User: How does a binder grip a site where exposed hydrophobic side chains lie among charged ones, so that covering the first means accommodating the second? The target is an antibiotic biosynthesis monooxygenase from Pseudomonadota, and the binder is an 85-residue miniprotein.

Target: MPISIVSKLTCKDGKQAEMVLALKAMRTAVQENEPGTIFFLIHKCRKDPVAYYIVEQYADEEAGDAHGKSDAFKKSVDSLHEVVDKPPEHFSMDLIV

Starting binder: MSKKVRLVLFGPYDEISEEFLKEVAKLMKEKGVEKGEKKTFKVGDKTIAVRRLSEEDVSLKVETDDEKYLVFLRIDENGELVEVR

A model of the two together, with the target as the first chain:
Amino acid sequence: MPISIVSKLTCKDGKQAEMVLALKAMRTAVQENEPGTIFFLIHKCRKDPVAYYIVEQYADEEAGDAHGKSDAFKKSVDSLHEVVDKPPEHFSMDLIV
Amino acid sequence: MSKKVRLVLFGPYDEISEEFLKEVAKLMKEKGVEKGEKKTFKVGDKTIAVRRLSEEDVSLKVETDDEKYLVFLRIDENGELVEVR
């Protein structure tokens, strides 16, 4: 069963370009190396200028676990550590339709 | 003894020991980590980069030979671990 994740990242003010660069790099790596990913989409919040939303979907738990162990993920950890301003919020969900 | 600890976002591997995170909180208290400050510690086989986001929120980059991930901690006014995010 597909699993969806929605995550909210809060960016340190003034670091939005760095946040976007890091998230785009991760999306590219996911598209190239992680065939179990159905989609991985990065959004800027329309209301909050420092908030970003990642909406992800994986074919199953195994595909989601593989993403968490990837080199691209580990590299993004370094970048995200520098720019995240609040603990992220996230939701993990099962696909109904 | 350990409990499952959920890593935020793109974590995580397996469980992170609550005991380990309490030790990190203790080190932060002993060494003093101010808002906006980063400090690095070594705890067992792990290298820990701590960034204090606010009076209560802490970003923790954990690195071993095999793993690298982020954990977010919440601490109380006494410096004790309250929550892992």
């Amino acid at each position: 069963m597909p699993i969806s994740i929605v995550s909210k990242l809060t960016c340190k003010d003034g670091k939005q370009a760095e946040m976007v660069l890091a998230l785009k790099a991760m999306r590219t790596a996911v598209q190239e190396n992680e065939p179990g990913t159905i989609f991985f989409l990065i959004h800027k919040c329309r209301k909050d200028p420092v908030a970003y939303y990642i909406v992800e979907q994986y074919a199953d738990e195994e595909a989601g676990d593989a993403h968490g162990k990837s080199d691209a993920f580990k590299k993004s950890v370094d970048s995200l550590h520098e720019v995240v301003d609040k603990p992220p919020e996230h939701f993990s969900m099962d696909l109904i339709v | 003894m350990s409990k499952k600890v959920r890593l935020v976002l793109f974590g995580p591997y397996d469980e992170i020991s609550e005991e380990f995170l309490k030790e990190v909180a203790k080190l932060m208290k002993e060494k003093g980590v101010e808002k906006g400050e980063k400090k690095t510690f070594k705890v067992g086989d792990k290298t820990i980069a701590v960034r204090r986001l606010s009076e209560e929120d802490v970003s923790l980059k954990v690195e071993t030979d095999d793993e690298k991930y982020l954990v977010f901690l919440r601490i109380d006014e006494n410096g004790e671990l309250v929550e892992v995010r």

Expert: Generally, by matching nonpolar surfaces while leaving each charge a partner or access to water. Every structure and effect on binding described here is computed, not measured.

User: What does F72→V do? This binder residue, on strand 4, rests against target V84, P87 and P88.

Expert: Predicted binding is reduced, and the mutant has no reliable bound arrangement. Valine is probably too short to cover the patch that the ring spans. The starting design remains the current lead.

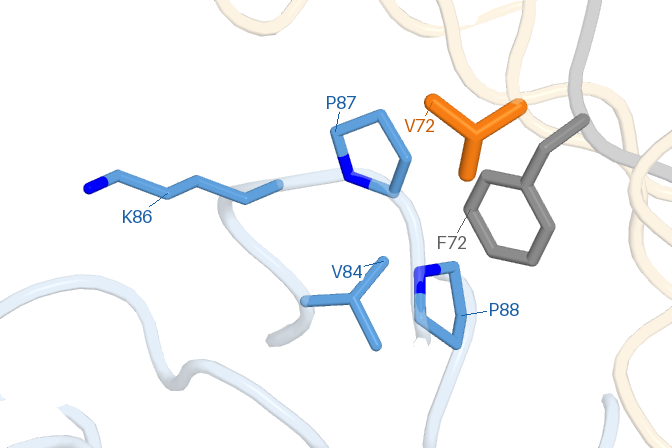
F72→V, with the old side chain gray, the new one orange, and target V84, K86, P87 and P88 blue. Here and below, any dashes link polar atoms that lie close in one sampled model; only those that persist from model to model count as bonds in the text.

User: And E67→Q with K68→L? Loop residue E67 grazes target K74, while K68 on strand 4 lies along K74, V77 and D78, forming a salt bridge with D78.

Expert: The predicted loss is large, with no dependable placement. Leucine cannot pair with target D78, a plausible cause, though the two mutations are not separated.

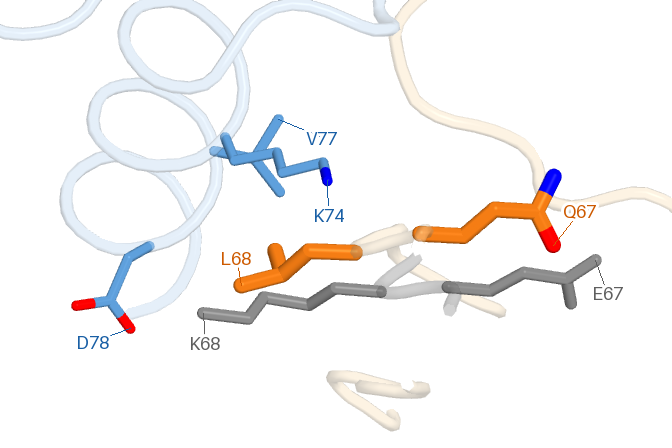
K68→L and E67→Q beside target K74, V77 and D78.

User: What about K68→R at that salt bridge, plus R51→H? On strand 2, R51 hydrogen-bonds to the target backbone at H81 and V84, near the like charge of K12.

Expert: This is expected to be a much weaker binder, of uncertain orientation. Keeping the charge at 68 is not enough here: arginine may fit poorly, or histidine may fall short of the target backbone.

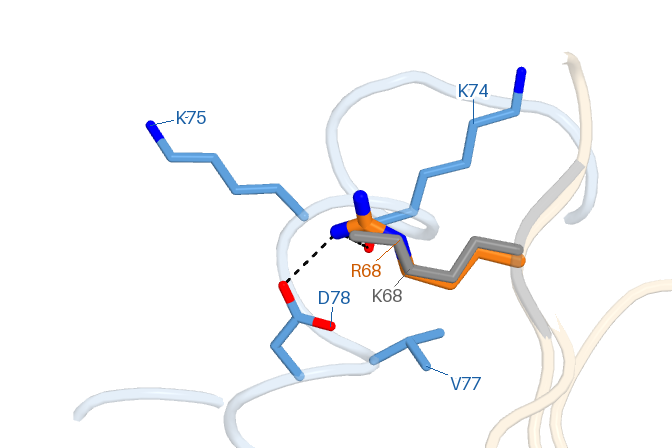
K68→R near target K74, V77 and D78.

User: Suppose K68→V replaces the partner of target D78, alongside Y13→K in a loop with no steady contact?

Expert: Predicted binding is sharply reduced, and no clear complex emerges. Valine lacks both the reach and the charge of lysine, although Y13→K could contribute too.

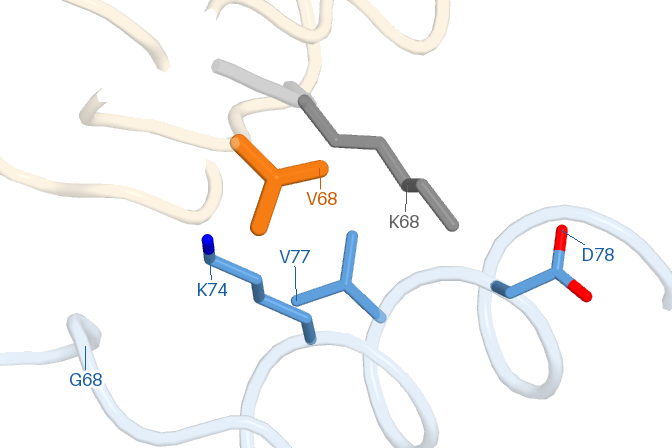
K68→V with target G68, K74, V77 and D78.

User: How do L9→Y, R51→F and K68→E fare? L9 on helix 1 brushes target H90, and the other two supply the backbone bonds and the D78 bridge.

Expert: They are predicted to be very damaging, leaving the binding mode unresolved. Glutamate would likely repel target D78, and a phenylalanine side chain cannot replace arginine's hydrogen bonds.

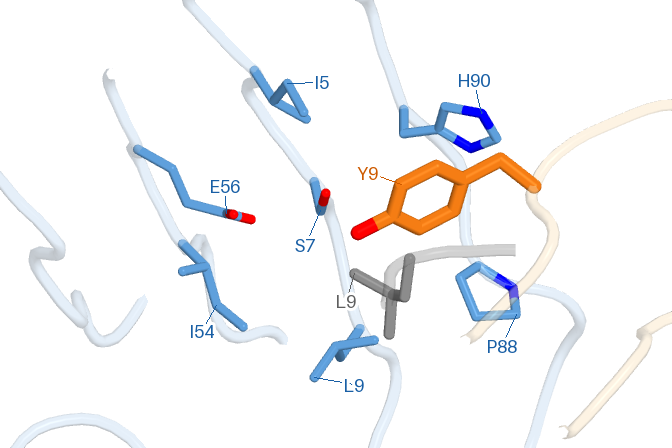
L9→Y laid onto the earlier pose, near target I5, I54, P88 and H90.

User: Take R51→Y, K61→L and L70→S. R51 holds the target backbone, K61 on strand 3 bridges to target D78 and touches V77 and H81, and L70 on strand 4 covers V77, L80 and H81.

Expert: These are expected to reduce affinity greatly. No trustworthy contacts are available, but the combination probably sacrifices polar bonds and hydrophobic packing at once.

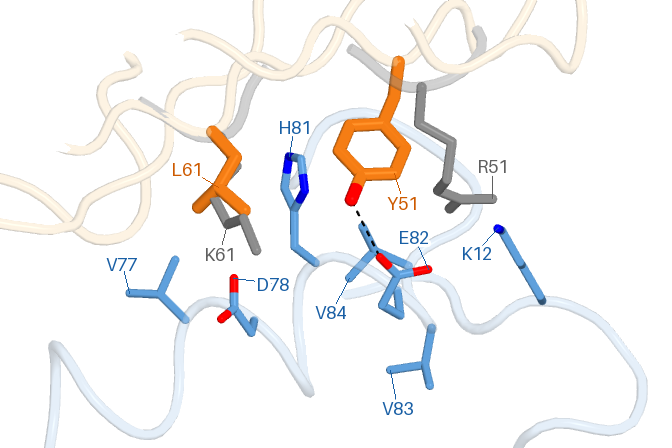
R51→Y and K61→L near target K12, V77, D78, H81 and V84.

User: What of L60→R alone? L60, on strand 3, only skims target H81.

Expert: It brings a large predicted loss and no settled position on the target. So slight a contact does not explain this; the leucine may support the binder's own fold.

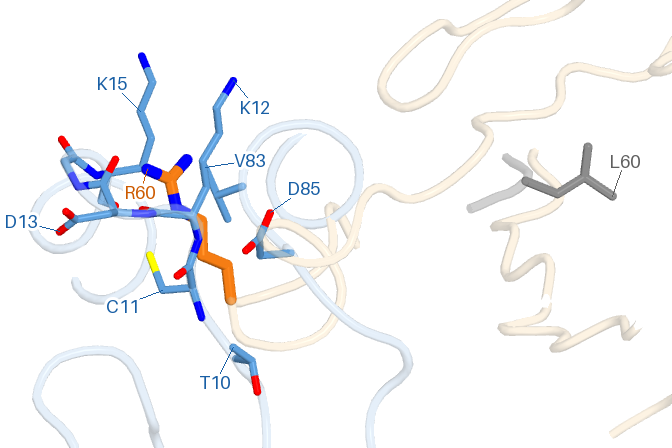
L60→R laid onto the earlier pose, with target K12, D13, V83 and D85.

User: And K38→H with D66→A? K38 on strand 1 forms a salt bridge with target E82, and loop residue D66 bonds through its backbone to target K74.

Expert: Predicted binding is essentially unchanged, and the mutations are not kept. H38 hardly reaches E82, suggesting that bridge is dispensable. A66 retains the backbone bond, which needs no acidic side chain.

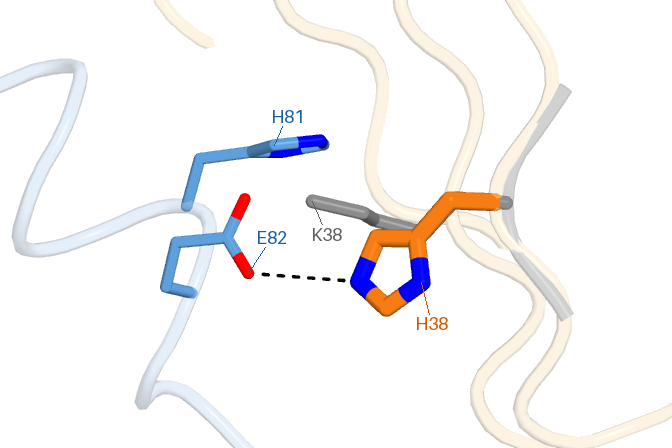
K38→H beside target H81 and E82.

User: Consider V50→I, S59→W and K61→Q. V50 on strand 2 has no steady contact, S59 on strand 3 hydrogen-bonds to target H81, and K61 pairs with target D78.

Expert: The mutant is expected to be a far weaker binder and cannot be placed with confidence. Tryptophan may crowd H81, while glutamine gives up the charge facing D78.

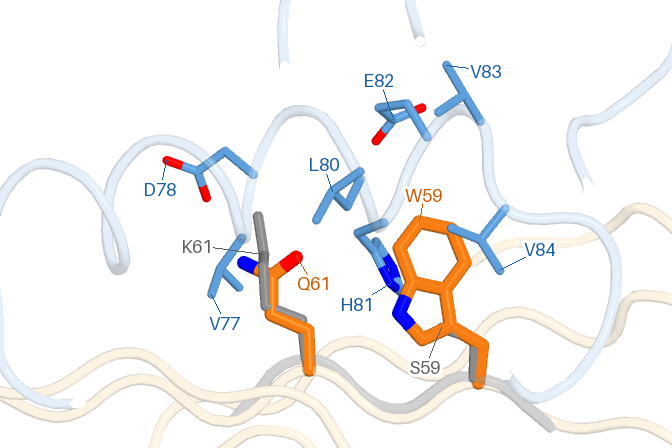
K61→Q and S59→W laid onto the earlier pose, near target V77, D78 and H81.

User: What happens with R6→Y, at a helix 1 position lacking a stable target contact?

Expert: It is predicted to be tolerated, but is not carried forward. Binder L7 now touches target P88, while Y6 itself stays unengaged, perhaps explaining the neutral result.

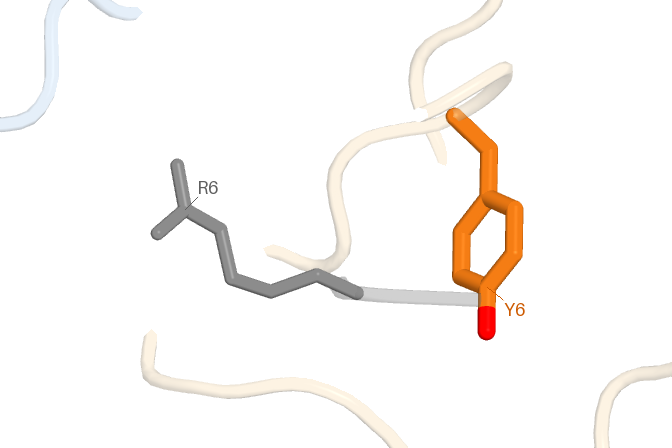
R6→Y, with the old binder laid onto the new pose and no target residue close enough to draw.

User: And V24→L, on helix 2, also without a stable contact?

Expert: Predicted binding is improved, making this the current lead. L24 still does not engage the target, but binder V84 now meets target P87. The effect seems indirect, possibly through packing within the binder.

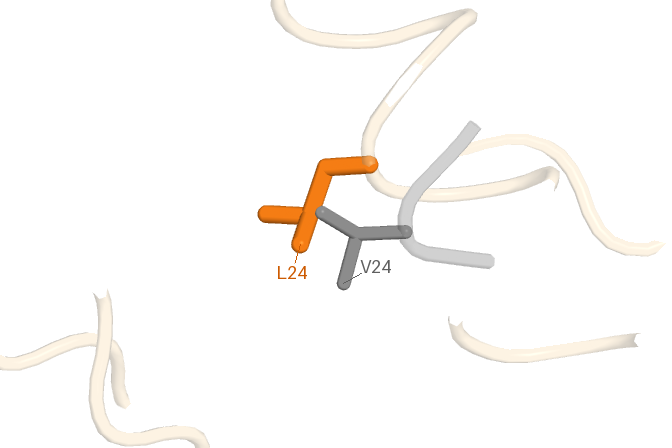
V24→L, with no target residue near enough to show.

User: On that background, what do L60→Y and K61→R do? L60 grazes target H81, and K61 lies across V77, D78 and H81.

Expert: Predicted binding is greatly reduced, with no convincing complex. Position 60 may need leucine's shape, or arginine may not reproduce lysine's fit despite sharing its charge.

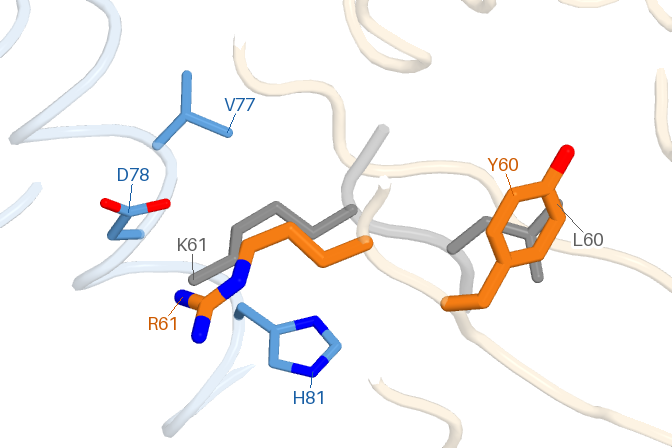
K61→R and L60→Y beside target V77, D78 and H81.

User: How about S2→A and S59→N? S2 is an unengaged loop residue, and S59 now bonds to target H81 through both backbone and side chain.

Expert: The pair is predicted to be highly damaging, and its contacts are uncertain. As with tryptophan, the space beside H81 may not admit a side chain larger than serine, though neither mutant isolates this.

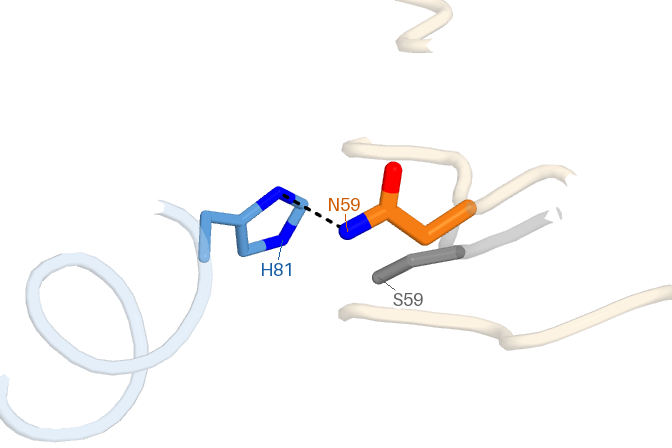
S59→N next to target H81.

User: What follows from K4→L, L7→Q and V8→I on helix 1? In the current lead, K4 and L7 have no steady contacts, and V8 just brushes target H90.

Expert: Together they are expected to enhance affinity, and all are kept. The binder shifts: L4 meets target E61 and G64, I8 covers I5, Y58 and G64, and Q7 hydrogen-bonds to D65 and touches K69. Binder M1, V5 and K35 also gain target H90, S92 and D85, respectively.

This broader coverage probably outweighs the loss of the binder's S59 backbone bond to H81, L70 packing against L80 and V84 packing against P87.

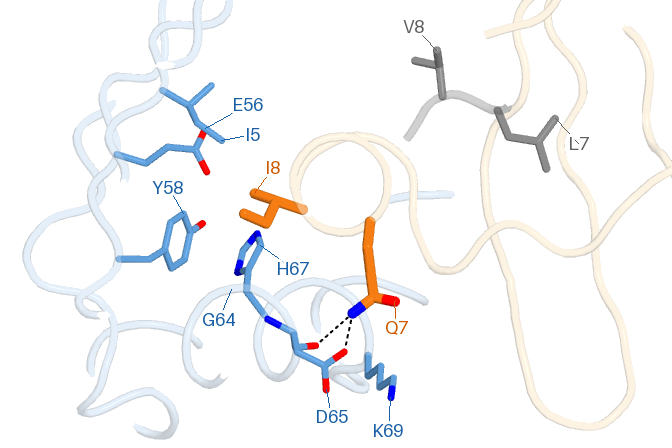
V8→I and L7→Q, with the old binder laid onto the new pose, near target I5, Y58, G64, D65 and K69.

User: And L21→M with K29→R? Both lie on helix 2 without lasting target contacts.

Expert: They give a predicted gain, and this mutant becomes the current lead. Neither new residue engages the target. Binder F10, P12 and V84 pick up target H90, K69 and P87, respectively, while binder K35, L53 and R85 lose their links to D85, P87 and the P88 backbone. That exchange offers no clear explanation.

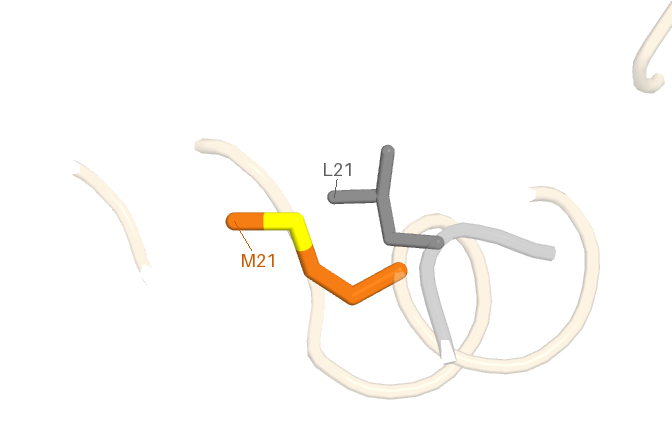
L21→M, with no target residue within drawing range.

User: What about E67→G and L70→R? E67 now forms a salt bridge with target K74, and L70 sits against V77 and H81.

Expert: A much weaker binder is expected, with no reliable placement. Glycine removes a charge pair, and arginine probably brings an unwelcome charge against hydrophobic V77.

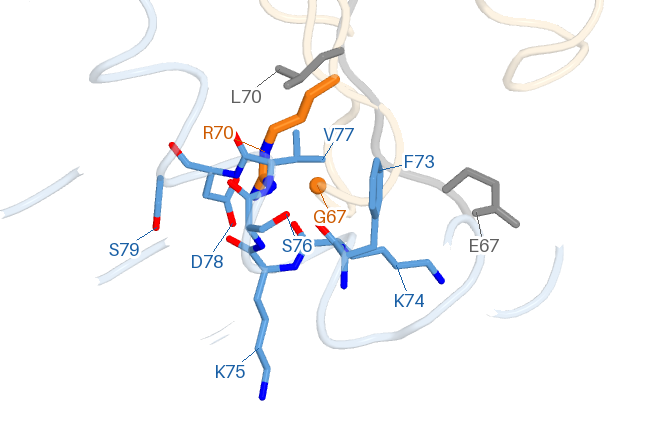
L70→R and E67→G laid onto the earlier pose, near target F73, K74, V77 and D78.

User: What do L4→K and V5→E do? On helix 1, L4 contacts target E61 and G64, and V5 contacts I5 and S92.

Expert: They are expected to reduce affinity substantially. K4 keeps only E61, and E5 touches and hydrogen-bonds to S92 but leaves target I5. Although binder L70 regains L80, the new contacts apparently cannot repay the lost nonpolar packing.

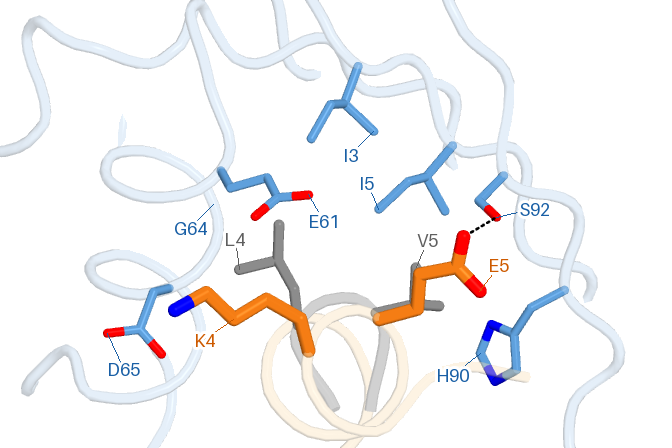
L4→K and V5→E with target I5, E61, G64 and S92.

User: And A49→T, R51→I and K68→P? A49 on strand 2 makes a backbone bond to target H81, R51 bonds to the H81 and V84 backbone, and K68 spans K74, V77 and D78.

Expert: The predicted loss is large. T49 and I51 merely rest against H81, and P68 touches only V77. Binder L4, F10 and K61 also lose packing with G64, H90 and D78, respectively. The missing polar bonds probably matter, and proline may distort strand 4.

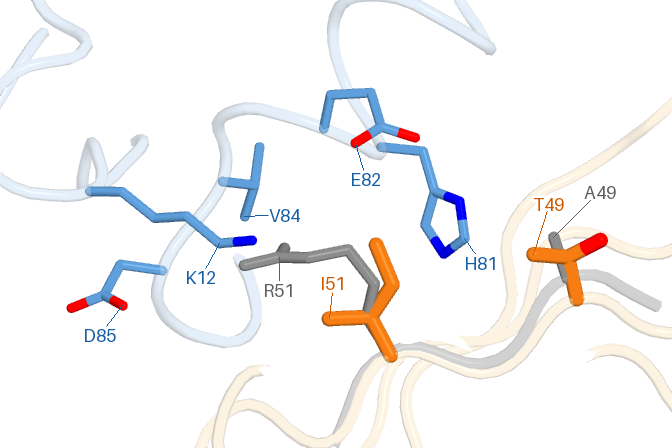
R51→I and A49→T near target K12, H81 and V84.

User: Which design comes out best overall?

Expert: The one carrying K4→L, L7→Q, V8→I, L21→M, V24→L and K29→R. Its predicted binding is greatly improved over the start, and its interface is modelled confidently.

Final binder: MSKLVRQILFGPYDEISEEFMKELAKLMREKGVEKGEKKTFKVGDKTIAVRRLSEEDVSLKVETDDEKYLVFLRIDENGELVEVR

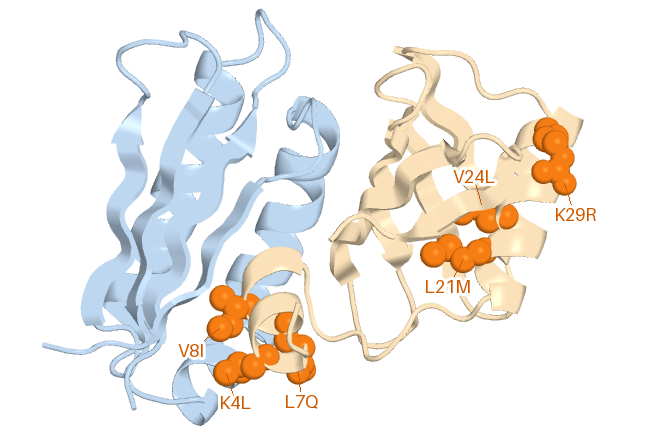
The final complex, with the target pale blue, the binder pale orange and side chains that differ from the start as orange spheres.

User: So what does this target want from a binder?

Expert: On the binder's sheet, the predictions favor lysines at 61 and 68, whose hydrocarbon stems cover target V77 while their tips pair with D78. They favor arginine at 51 to reach the H81 and V84 backbone, a small serine at 59 beside H81, leucine at 70 against V77, and an aromatic ring at 72 over V84, P87 and P88. On helix 1, they favor aliphatic side chains at 4, 5 and 8, covering target I5, Y58 and G64. Conservative mutations on helix 2 may help indirectly.

They argue against shrinking 72, enlarging 59, replacing L60, charging 4, 5 or 70, and assuming that arginine can stand in for lysine. Most of these preferences are inferred from combined mutations; only those for binder F72, L60 and L24 rest on single ones.